Reading the interface of a minibinder against a DUF3750 protein

The starting design is a helical minibinder of 68 residues, modelled against a DUF3750 domain-containing protein from an Armatimonadota bacterium. Every structure and binding outcome here is computed; none is measured.

Target sequence: MMSDSAPPSDAFPSASPVVELWYAPLPPPLSQFAWHHWFVVREGDRADRWEVWQTRNAGGESRGHVVKNLMAPDRPVGGGDSVCLFTWRGDDAESLVRALRRAWENYPFQNVYRAFPGPNSNTFVAWILRRAGLGGDAALLLKRQAIGRGWWLG

Starting design: DEKTRIKKRLLIGLFEAYLKYGRESPDFKKYYALLSKYMSEKDIEMFLKYSPEELEALIAFFREELAQ

Folding the sequences together gives this model.
């Protein structure tokens, strides 16, 4: 007797992740000179915003300066409109998600924040991109306005 | 872009004069007046609320930007 051959519903995968890089100008007086960058991870109907924020344990899920969902995915930071700068899909998005989820333990500057010269929000974004094997994308996408992007621990 | 480069040069001059000589110096007053043509006095005063360490870091940042 042939059973119904439909694949089990639990074998149907959830939506693959999409990872977006966002920026917005910093609040005055720096709004013309420097930007804040963050990631948004989209999985099905969920959107998770990942960033480093100046206040320790500021809200949402946080560990030191690393925060998840402190604010809405597209919310700017007081210096002007936010922009979605780039989007990764497929293997690159999966690598970024892994790097972000490991950042709770692996990001070396969770407890140190300096707006200038860093480590800051742009340090975090550059670090995550490199951990995901996307160092070329970091060099291409993060302009000089991403102050602190080059704050490295070699 | 050229206006942004001018602002960076004037901000460096302003911050250096501020840190070295204070607000009463002729150099500070000169840079302040010039910079007021490109940005609001509110924004200039917000910059001057940064700590000396932060102002030194901004000077270094702007110098690196201008060296490109």
């Amino acid at each position: 007797m042939m059973s119904d051959s439909a694949p089990p519903s639990d074998a149907f995968p959830s939506a693959s992740p999409v990872v977006e890089l966002w920026y917005a100008p910093l609040p005055p007086p720096l709004s013309q000179f420097a930007w804040h960058h963050w990631f948004v991870v989209r999985e099905g109907d969920r959107a998770d915003r990942w960033e480093v924020w100046q206040t320790r344990n500021a809200g949402g899920e946080s560990r030191g300066h690393v925060v998840k969902n402190l604010m809405a995915p597209d919310r700017p930071v007081g210096g002007g409109d936010s922009v979605c700068l780039f989007t990764w899909r497929g293997d690159d998005a999966e690598s970024l998600v892994r790097a972000l989820r490991r950042a709770w333990e692996n990001y070396p500057f969770q407890n140190v924040y300096r707006a200038f010269p860093g480590p800051n929000s742009n340090t975090f974004v550059a670090w995550i991109l490199r951990r995901a094997g996307l160092g070329g994308d970091a060099a291409l996408l993060l302009k000089r306005q991403a102050i602190g992007r080059g704050w490295w621990l070699g | 872009d050229e206006k942004t480069r001018i602002k960076k040069r004037l901000l460096i001059g302003l911050f250096e004069a501020y840190l070295k000589y204070g607000r009463e110096s002729p150099d500070f007053k000169k840079y302040y007046a010039l910079l007021s043509k490109y940005m609001s006095e509110k924004d200039i005063e917000m910059f001057l609320k940064y700590s000396p360490e932060e102002l030194e870091a901004l000077i270094a940042f702007f110098r690196e930007e201008l060296a490109q």

The binder's first and third helices sit against the target's stretch from Pro28 to Phe33, while its fourth helix reaches target Phe33, Phe116, Pro117, Arg144 and Ile147. Each step mutates the parent sequence, meaning the best design so far, and is compared with it. Mutations are always in the binder.

Q: Step 1 makes Lys7Arg and Phe47Gln. Lys7, in the first helix, hydrogen-bonds to target Gln32 and touches Phe33; Phe47, in the third, lies against target Pro29, Leu30 and Phe33. Would these mutations tighten or loosen the predicted grip?

A: Loosen it greatly, leaving no reliable pose. Polar glutamine probably suits that greasy patch poorly, though Arg7 may share the blame.

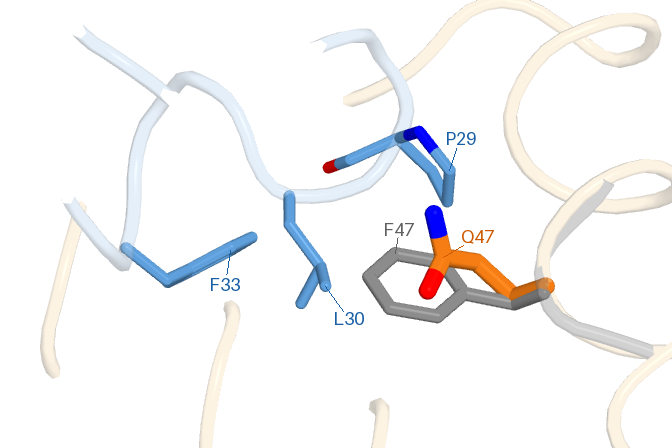
Phe47Gln by target Pro29, Leu30 and Phe33, overlaid on the parent's pose, with the old side chain gray, the new one orange and target residues blue. Each close-up shows one of several predicted models, with close polar atoms joined by dashes; some don't hold up in repeat predictions, and the text doesn't count them.

Q: Step 2 pairs Phe47Tyr, at the same patch, with Glu54Met in the fourth helix, where glutamate touches target Phe116. Does predicted binding go down?

A: Yes, sharply, and the binder's placement becomes uncertain. Tyrosine adds only a hydroxyl, which may be unwelcome among nonpolar neighbours, but its effect cannot be separated from that of Met54.

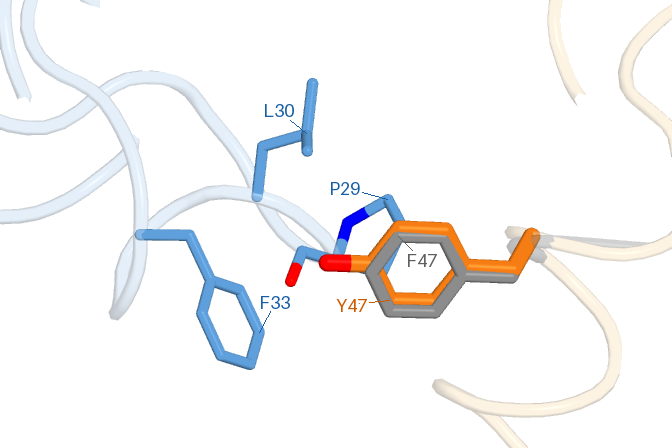
Phe47Tyr by target Pro29, Leu30 and Phe33, overlaid on the parent's pose.

Q: Step 3 is Lys8Met, at a first-helix residue resting on target Phe33. If this variant were made, would it be expected to lose grip?

A: No, its predicted grip stays about the same. Met8 also rests on Phe33, while binder Lys7 and Met39 slip off that ring. Methionine plausibly just stands in for lysine's hydrocarbon stem.

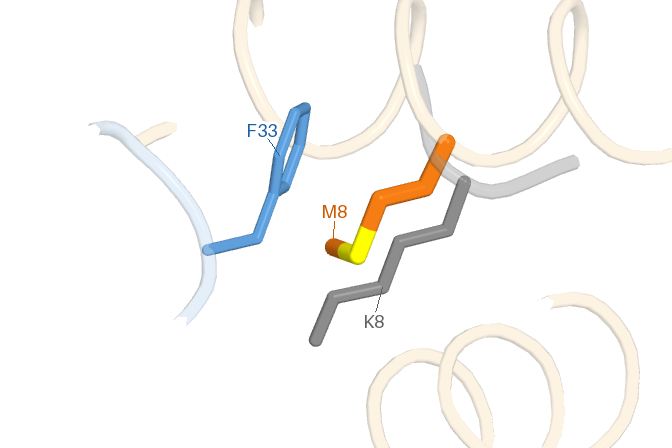
Lys8Met beside target Phe33.

Q: For step 4, suppose Asp43Phe and Ala57Met were present. Asp43, in the third helix, touches target Pro29; Ala57, in the fourth, touches target Phe116 and Pro117. Would this be a poorer binder in the model?

A: Yes, a far poorer one, without a dependable pose. Both mutations put large side chains where small ones sit, so crowding at either site is plausible.

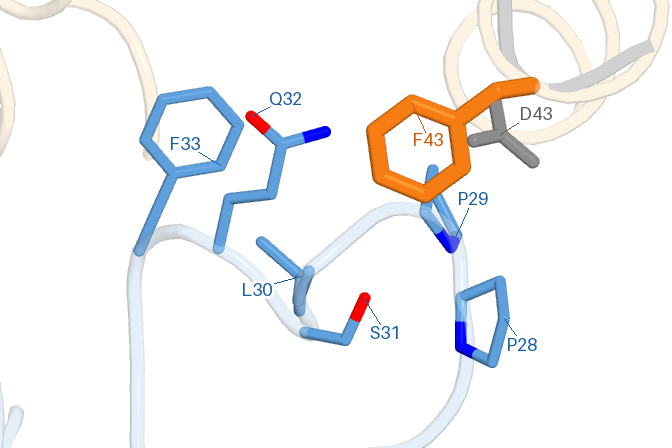
Asp43Phe by target Pro28 through Phe33, overlaid on the parent's pose.

Q: Step 5 makes Leu11Phe and Tyr50Asn. Leu11, in the first helix, meets target Phe33, and Tyr50, in a loop, meets target Phe116. The claim is that this variant is predicted to bind better. Agree or disagree?

A: Disagree; it is predicted to bind much worse, and no convincing complex emerges. Asn50 gives up an aromatic partner for Phe116 and Phe11 may crowd Phe33; either could be responsible.

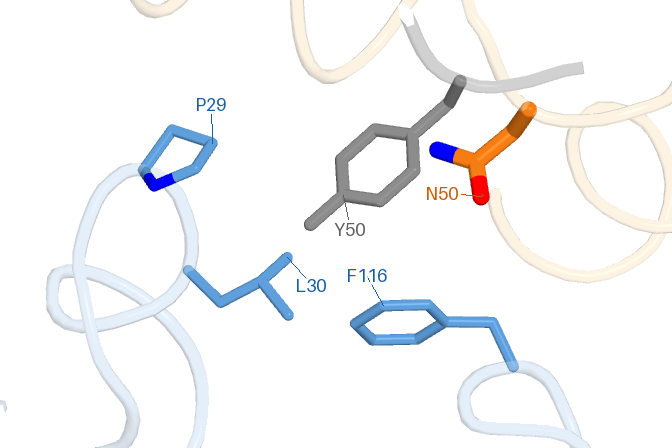
Tyr50Asn by target Pro29, Leu30 and Phe116.

Q: Step 6 is Met39Ile, at a loop residue that leans on target Phe33. Does it improve predicted binding?

A: No, it is roughly neutral. The shorter, branched Ile39 only grazes Phe33, and binder Thr4 loses touch with the ring. Methionine's contact apparently contributes little.

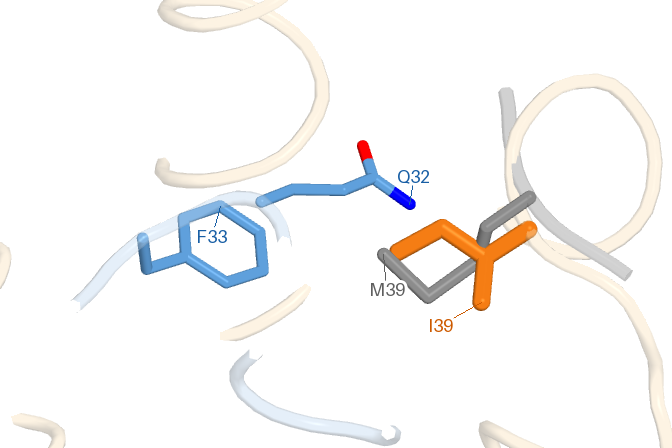
Met39Ile by target Gln32 and Phe33.

Q: Step 7 combines Asp43Glu and Phe47His. Both old residues touch target Pro29, and Phe47 also covers Leu30 and Phe33. Would the modelled grip tighten or loosen?

A: It loosens greatly, with no trustworthy pose. Histidine keeps a ring but is smaller and more polar, probably a poor match for this patch. The longer Glu43 could also contribute.

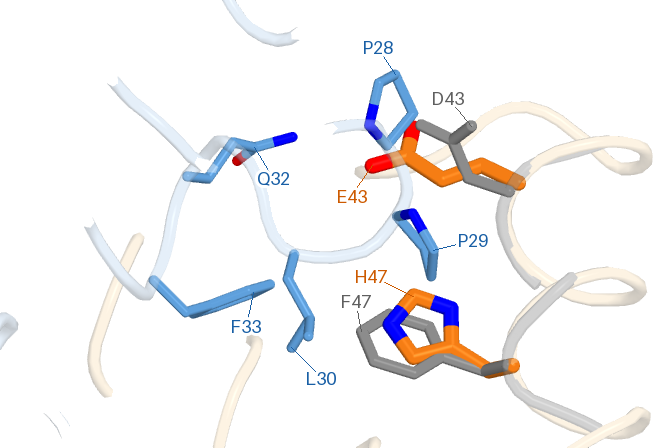
Phe47His and Asp43Glu by target Pro28, Pro29, Leu30, Gln32 and Phe33, overlaid on the parent's pose.

Q: Step 8 makes Lys7Tyr and Gln68Trp. Lys7 hydrogen-bonds to target Gln32 and touches Phe33, while Gln68, at the binder's tail, touches target Arg144. Is predicted binding going down?

A: Yes, a long way, and the model cannot place the binder with confidence. Stiff tyrosine may be unable to reproduce lysine's bond to Gln32, but the bulky Trp68 is a suspect too.

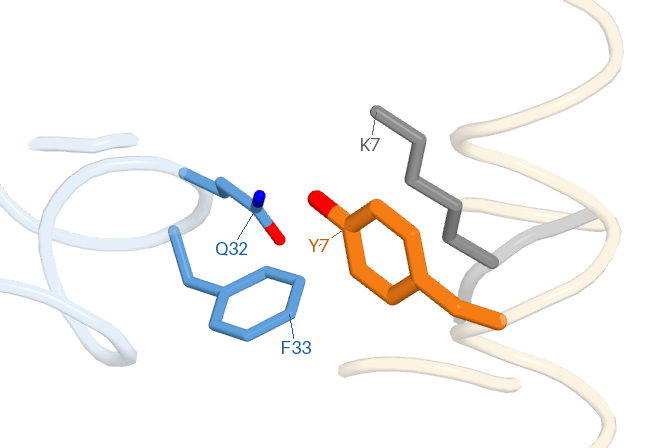
Lys7Tyr by target Gln32 and Phe33.

Q: Step 9 is Met46Asn, in the third helix, where methionine spans target Pro28 and Pro29. Would this variant lose grip in the prediction?

A: No, its computed grip is about unchanged. Asn46 keeps Pro29 and lets go of Pro28, suggesting a peripheral site that tolerates a small polar residue.

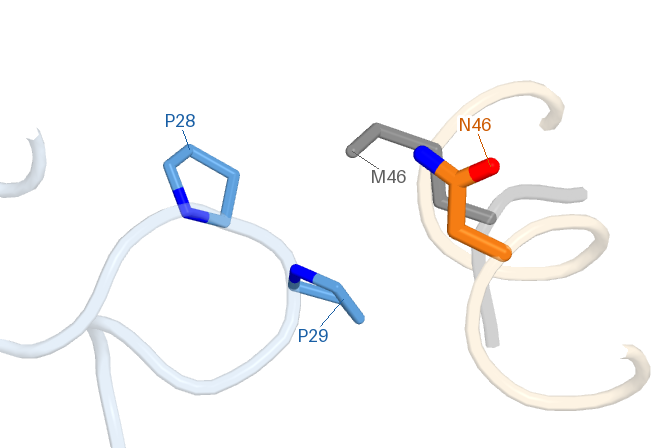
Met46Asn by target Pro28 and Pro29.

Q: For step 10, suppose Thr4Leu were present, replacing a first-helix residue that touches target Phe33. Would the binder be predicted to become poorer?

A: No, better, and this becomes the parent sequence. Leu4 lies against both Gln32 and Phe33, although binder Lys7 packs less with Gln32. In the fourth helix, Phe61 gains contact with target Gln145, Glu65 hydrogen-bonds to that residue's backbone, and Glu64 forms a salt bridge with target Arg149. Leucine offers more nonpolar surface and favors a helix more than threonine does, which may help seat the whole binder.

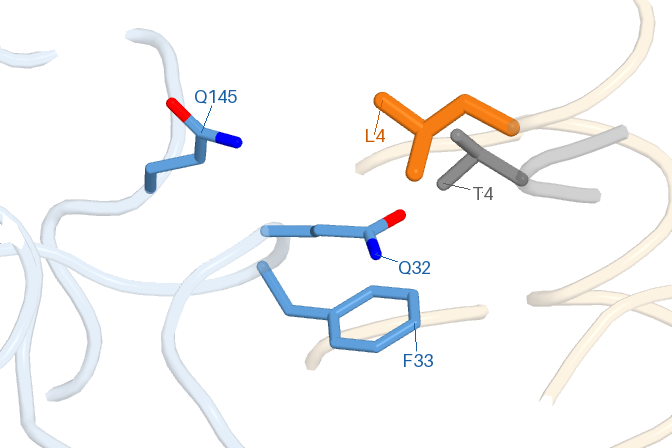
Thr4Leu by target Gln32, Phe33 and Gln145.

Q: Step 11 tries Met39Ile on the new parent, where Met39 still touches target Phe33. The claim is that it improves modelled binding. Agree or disagree?

A: Disagree; the prediction is about equal, so Met39 stays. Ile39 keeps contact with Phe33 this time, and the two hydrophobic side chains seem interchangeable here.

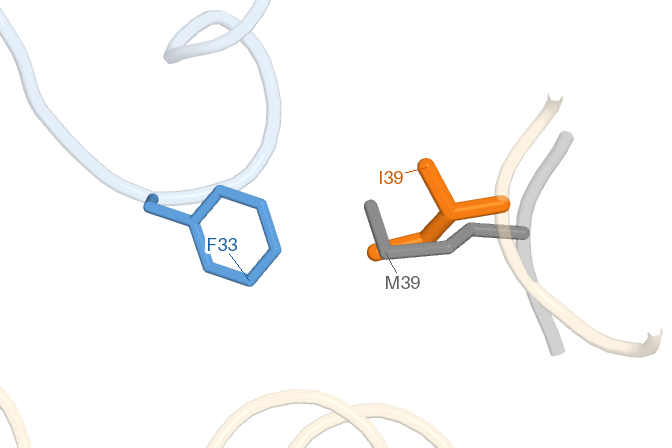
Met39Ile beside target Phe33.

Q: Step 12 is Glu54Arg, reversing the charge of a residue that touches target Phe116. Does it improve computed binding?

A: No, it makes little difference. Arg54 just brushes target Leu30 and Phe116. Binder Phe61 moves from Gln145 to Phe116 and Lys7 regains its packing with Gln32, while Tyr50 leaves Phe116 and Ala57 leaves Pro117. These shifts may cancel, and the sign of the charge seems unimportant.

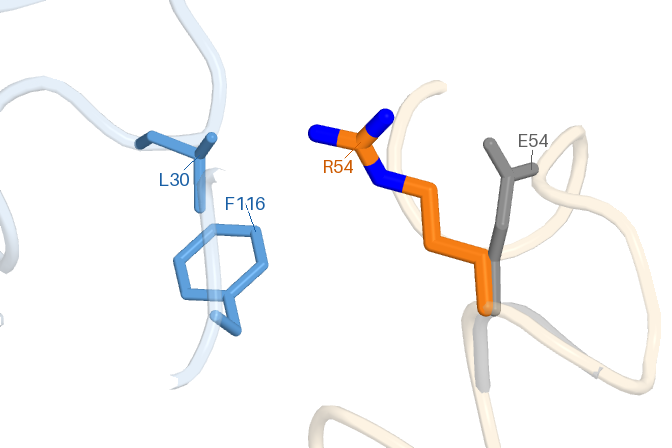
Glu54Arg by target Leu30 and Phe116, with the parent overlaid on the new pose.

Q: Step 13 makes Phe47Val alone, at the residue covering target Pro29, Leu30 and Phe33. Would it tighten or loosen the expected grip?

A: Loosen it greatly, with no credible pose remaining. This step isolates position 47, and valine is nonpolar, so hydrophobicity alone appears insufficient. Together with the glutamine, tyrosine and histidine variants, it suggests that the patch needs a large, flat ring without polar atoms.

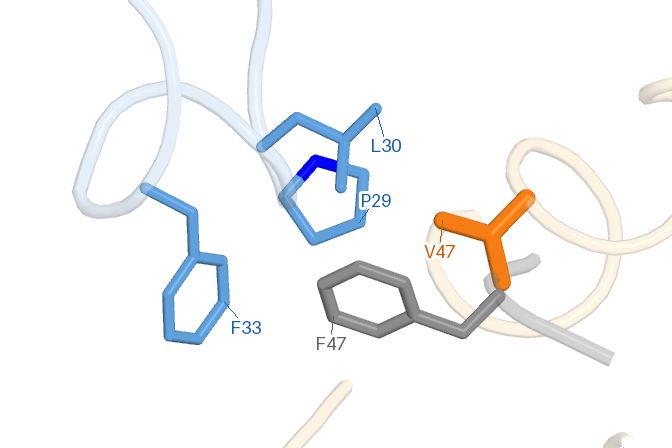
Phe47Val by target Pro29, Leu30 and Phe33.

Q: Step 14 pairs Leu4Phe with Glu65Asp. Leu4 touches target Gln32 and Phe33; Glu65 touches target Arg144 and hydrogen-bonds to the Gln145 backbone. Does predicted binding drop?

A: Yes, it goes down, and the parent is kept. Phe4 has the same partners as leucine. Asp65 trades the backbone bond for a salt bridge with Arg144, to which binder Gln68 now hydrogen-bonds, while the Phe61 contact with Gln145 and the Glu64 bridge to Arg149 disappear. The shorter acid or the bulkier ring may shift the fit; a new salt bridge is no guarantee of improvement.

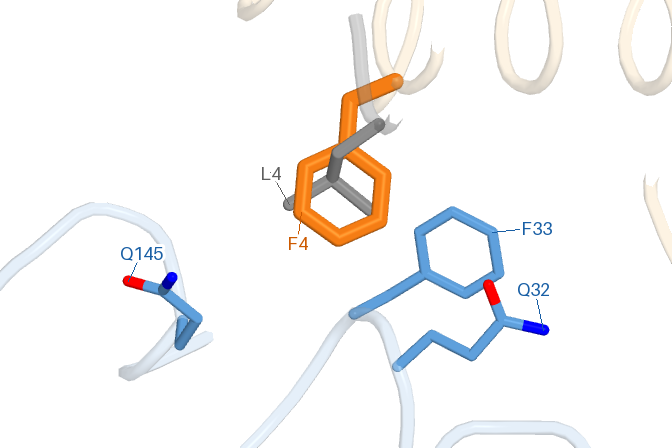
Leu4Phe by target Gln32, Phe33 and Gln145.

Q: Step 15 makes Asp43Phe and Leu58Val. Asp43 touches target Pro29, and Leu58, in the fourth helix, touches target Phe116. If this variant were made, would its modelled grip weaken?

A: Yes, severely, and its pose is unreliable. Both variants carrying Phe43 fare badly, which casts suspicion on bulk there, but neither isolates it. Val58 also has less reach than leucine and suits a helix less well.

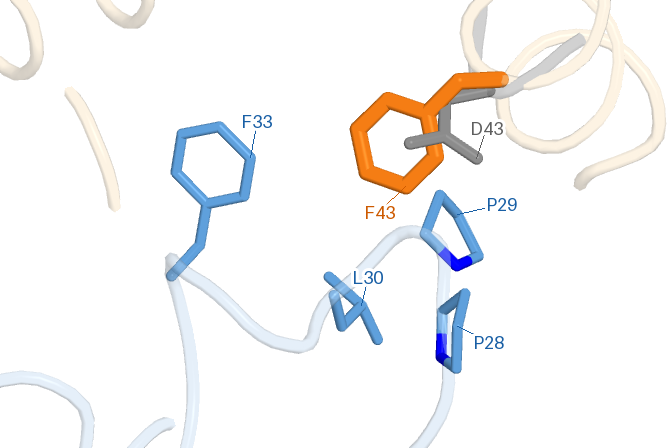
Asp43Phe by target Pro28, Pro29, Leu30 and Phe33, overlaid on the parent's pose.

Q: For step 16, suppose Met39Ile and Phe61Ile were present. Met39 touches target Phe33, and Phe61 touches target Gln145 and Ile147. Would the prediction show a poorer binder?

A: No, a better one, and both mutations enter the parent sequence. Ile39 stays on Phe33, and Ile61 keeps only Ile147. The Glu64 salt bridge and Glu65 backbone bond are lost, so the contacts do not explain the gain, and those bonds seem dispensable. Since Met39Ile alone is neutral on this parent, Ile61 or the combination probably helps, perhaps because a smaller side chain nests better against Ile147.

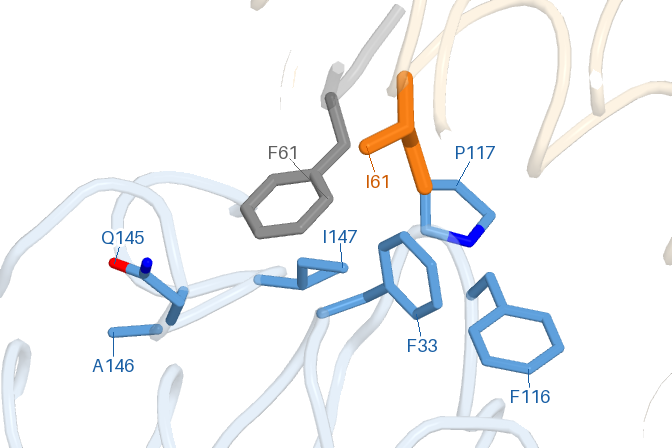
Phe61Ile by target Phe33, Phe116, Pro117, Gln145, Ala146 and Ile147.

Q: Step 17 makes Lys8Met and Ile61Leu. Lys8 touches target Phe33 and now lies near the like-charged target Arg144; Ile61 touches target Ile147. The claim is that the variant is predicted to beat its parent. Agree or disagree?

A: Agree, it binds better in the model, and both mutations are carried forward. Met8 hardly reaches Phe33, and Leu61 keeps Ile147. Binder Leu4 gains Arg144 and Gln145, while Lys7 and Leu11 leave Phe33 and Phe47 leaves Leu30. Removing a positive charge near Arg144 may help, although binder Arg5 now approaches it, and leucine suits a helix better than isoleucine. Lys8Met is neutral on the starting design, but neither mutation is tested alone on this parent.

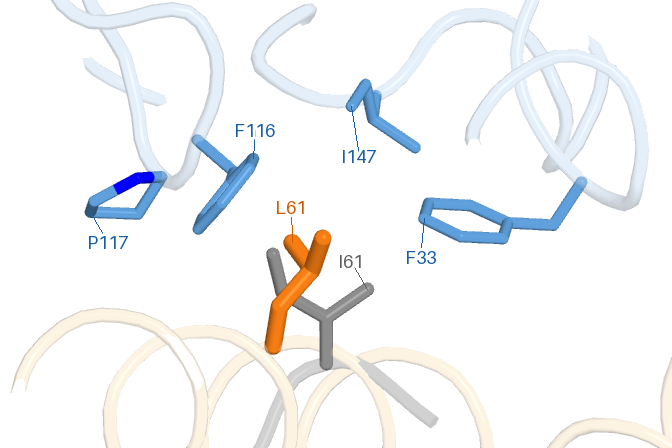
Ile61Leu by target Phe33, Phe116, Pro117 and Ile147.

Q: Step 18 makes Ile39Leu and Leu66Gln. Ile39 now rests on target Gln32, and Leu66, in the fourth helix, only skims target Arg144. Does this improve predicted binding?

A: No, it makes it much worse, and the parent stands. Leu39 moves to Phe33, which binder Lys7, Met8 and Leu11 also touch. Meanwhile, Lys7 loses its hydrogen bond to the Gln32 backbone, and Asp43 loses both its hydrogen bond and its packing with Gln32. Extra contact with Phe33 seemingly cannot make up for this, though polar Gln66 could also unsettle the binder's own packing.

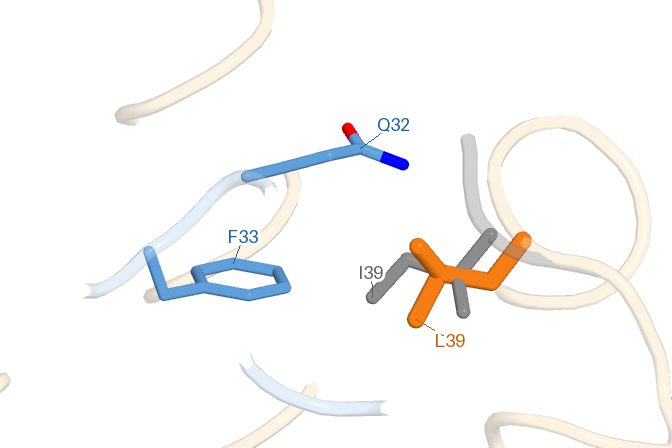
Ile39Leu by target Gln32 and Phe33.

The best design overall comes from step 17 and carries Thr4Leu, Lys8Met, Met39Ile and Phe61Leu. Its predicted binding is far better than the starting design's, and its interface is modelled with confidence.

Final design: DEKLRIKMRLLIGLFEAYLKYGRESPDFKKYYALLSKYISEKDIEMFLKYSPEELEALIALFREELAQ

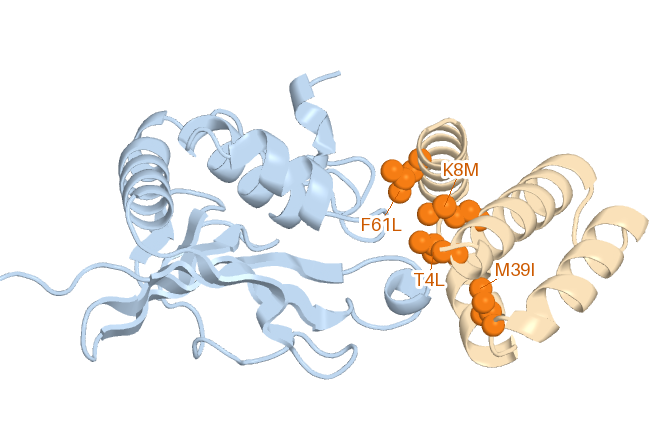
The whole final complex, with the target pale blue, the binder pale orange and side chains that differ from the start as orange spheres.

The predictions favor a binder that covers the target's exposed nonpolar residues with well-fitted side chains. The clearest requirement is phenylalanine at binder position 47, against target Pro29, Gln32 and Phe33. Leucine is favored at position 4, against Phe33, Arg144 and Gln145, and a medium aliphatic residue appears to suit position 61, against Ile147. Binder Tyr50, Ala57 and Leu58 cover target Phe116, with Leu58 and Phe62 also meeting Phe33, though their individual importance is untested.

Around this core, the best model has binder Lys7 and Asp43 hydrogen-bonding to target Gln32, with Ile39 alongside. Binder Asp1 and Glu65 form salt bridges with target Arg144, and Glu65 also pairs with Arg149, so acidic or neutral side chains look appropriate near those arginines. Positions 46 and 54 tolerate the changes tried. The predictions argue against shrinking Phe47 or making it polar and, less firmly because those mutations come in pairs, against adding bulk at positions 43 and 57 or giving up the hydrogen bonds to Gln32.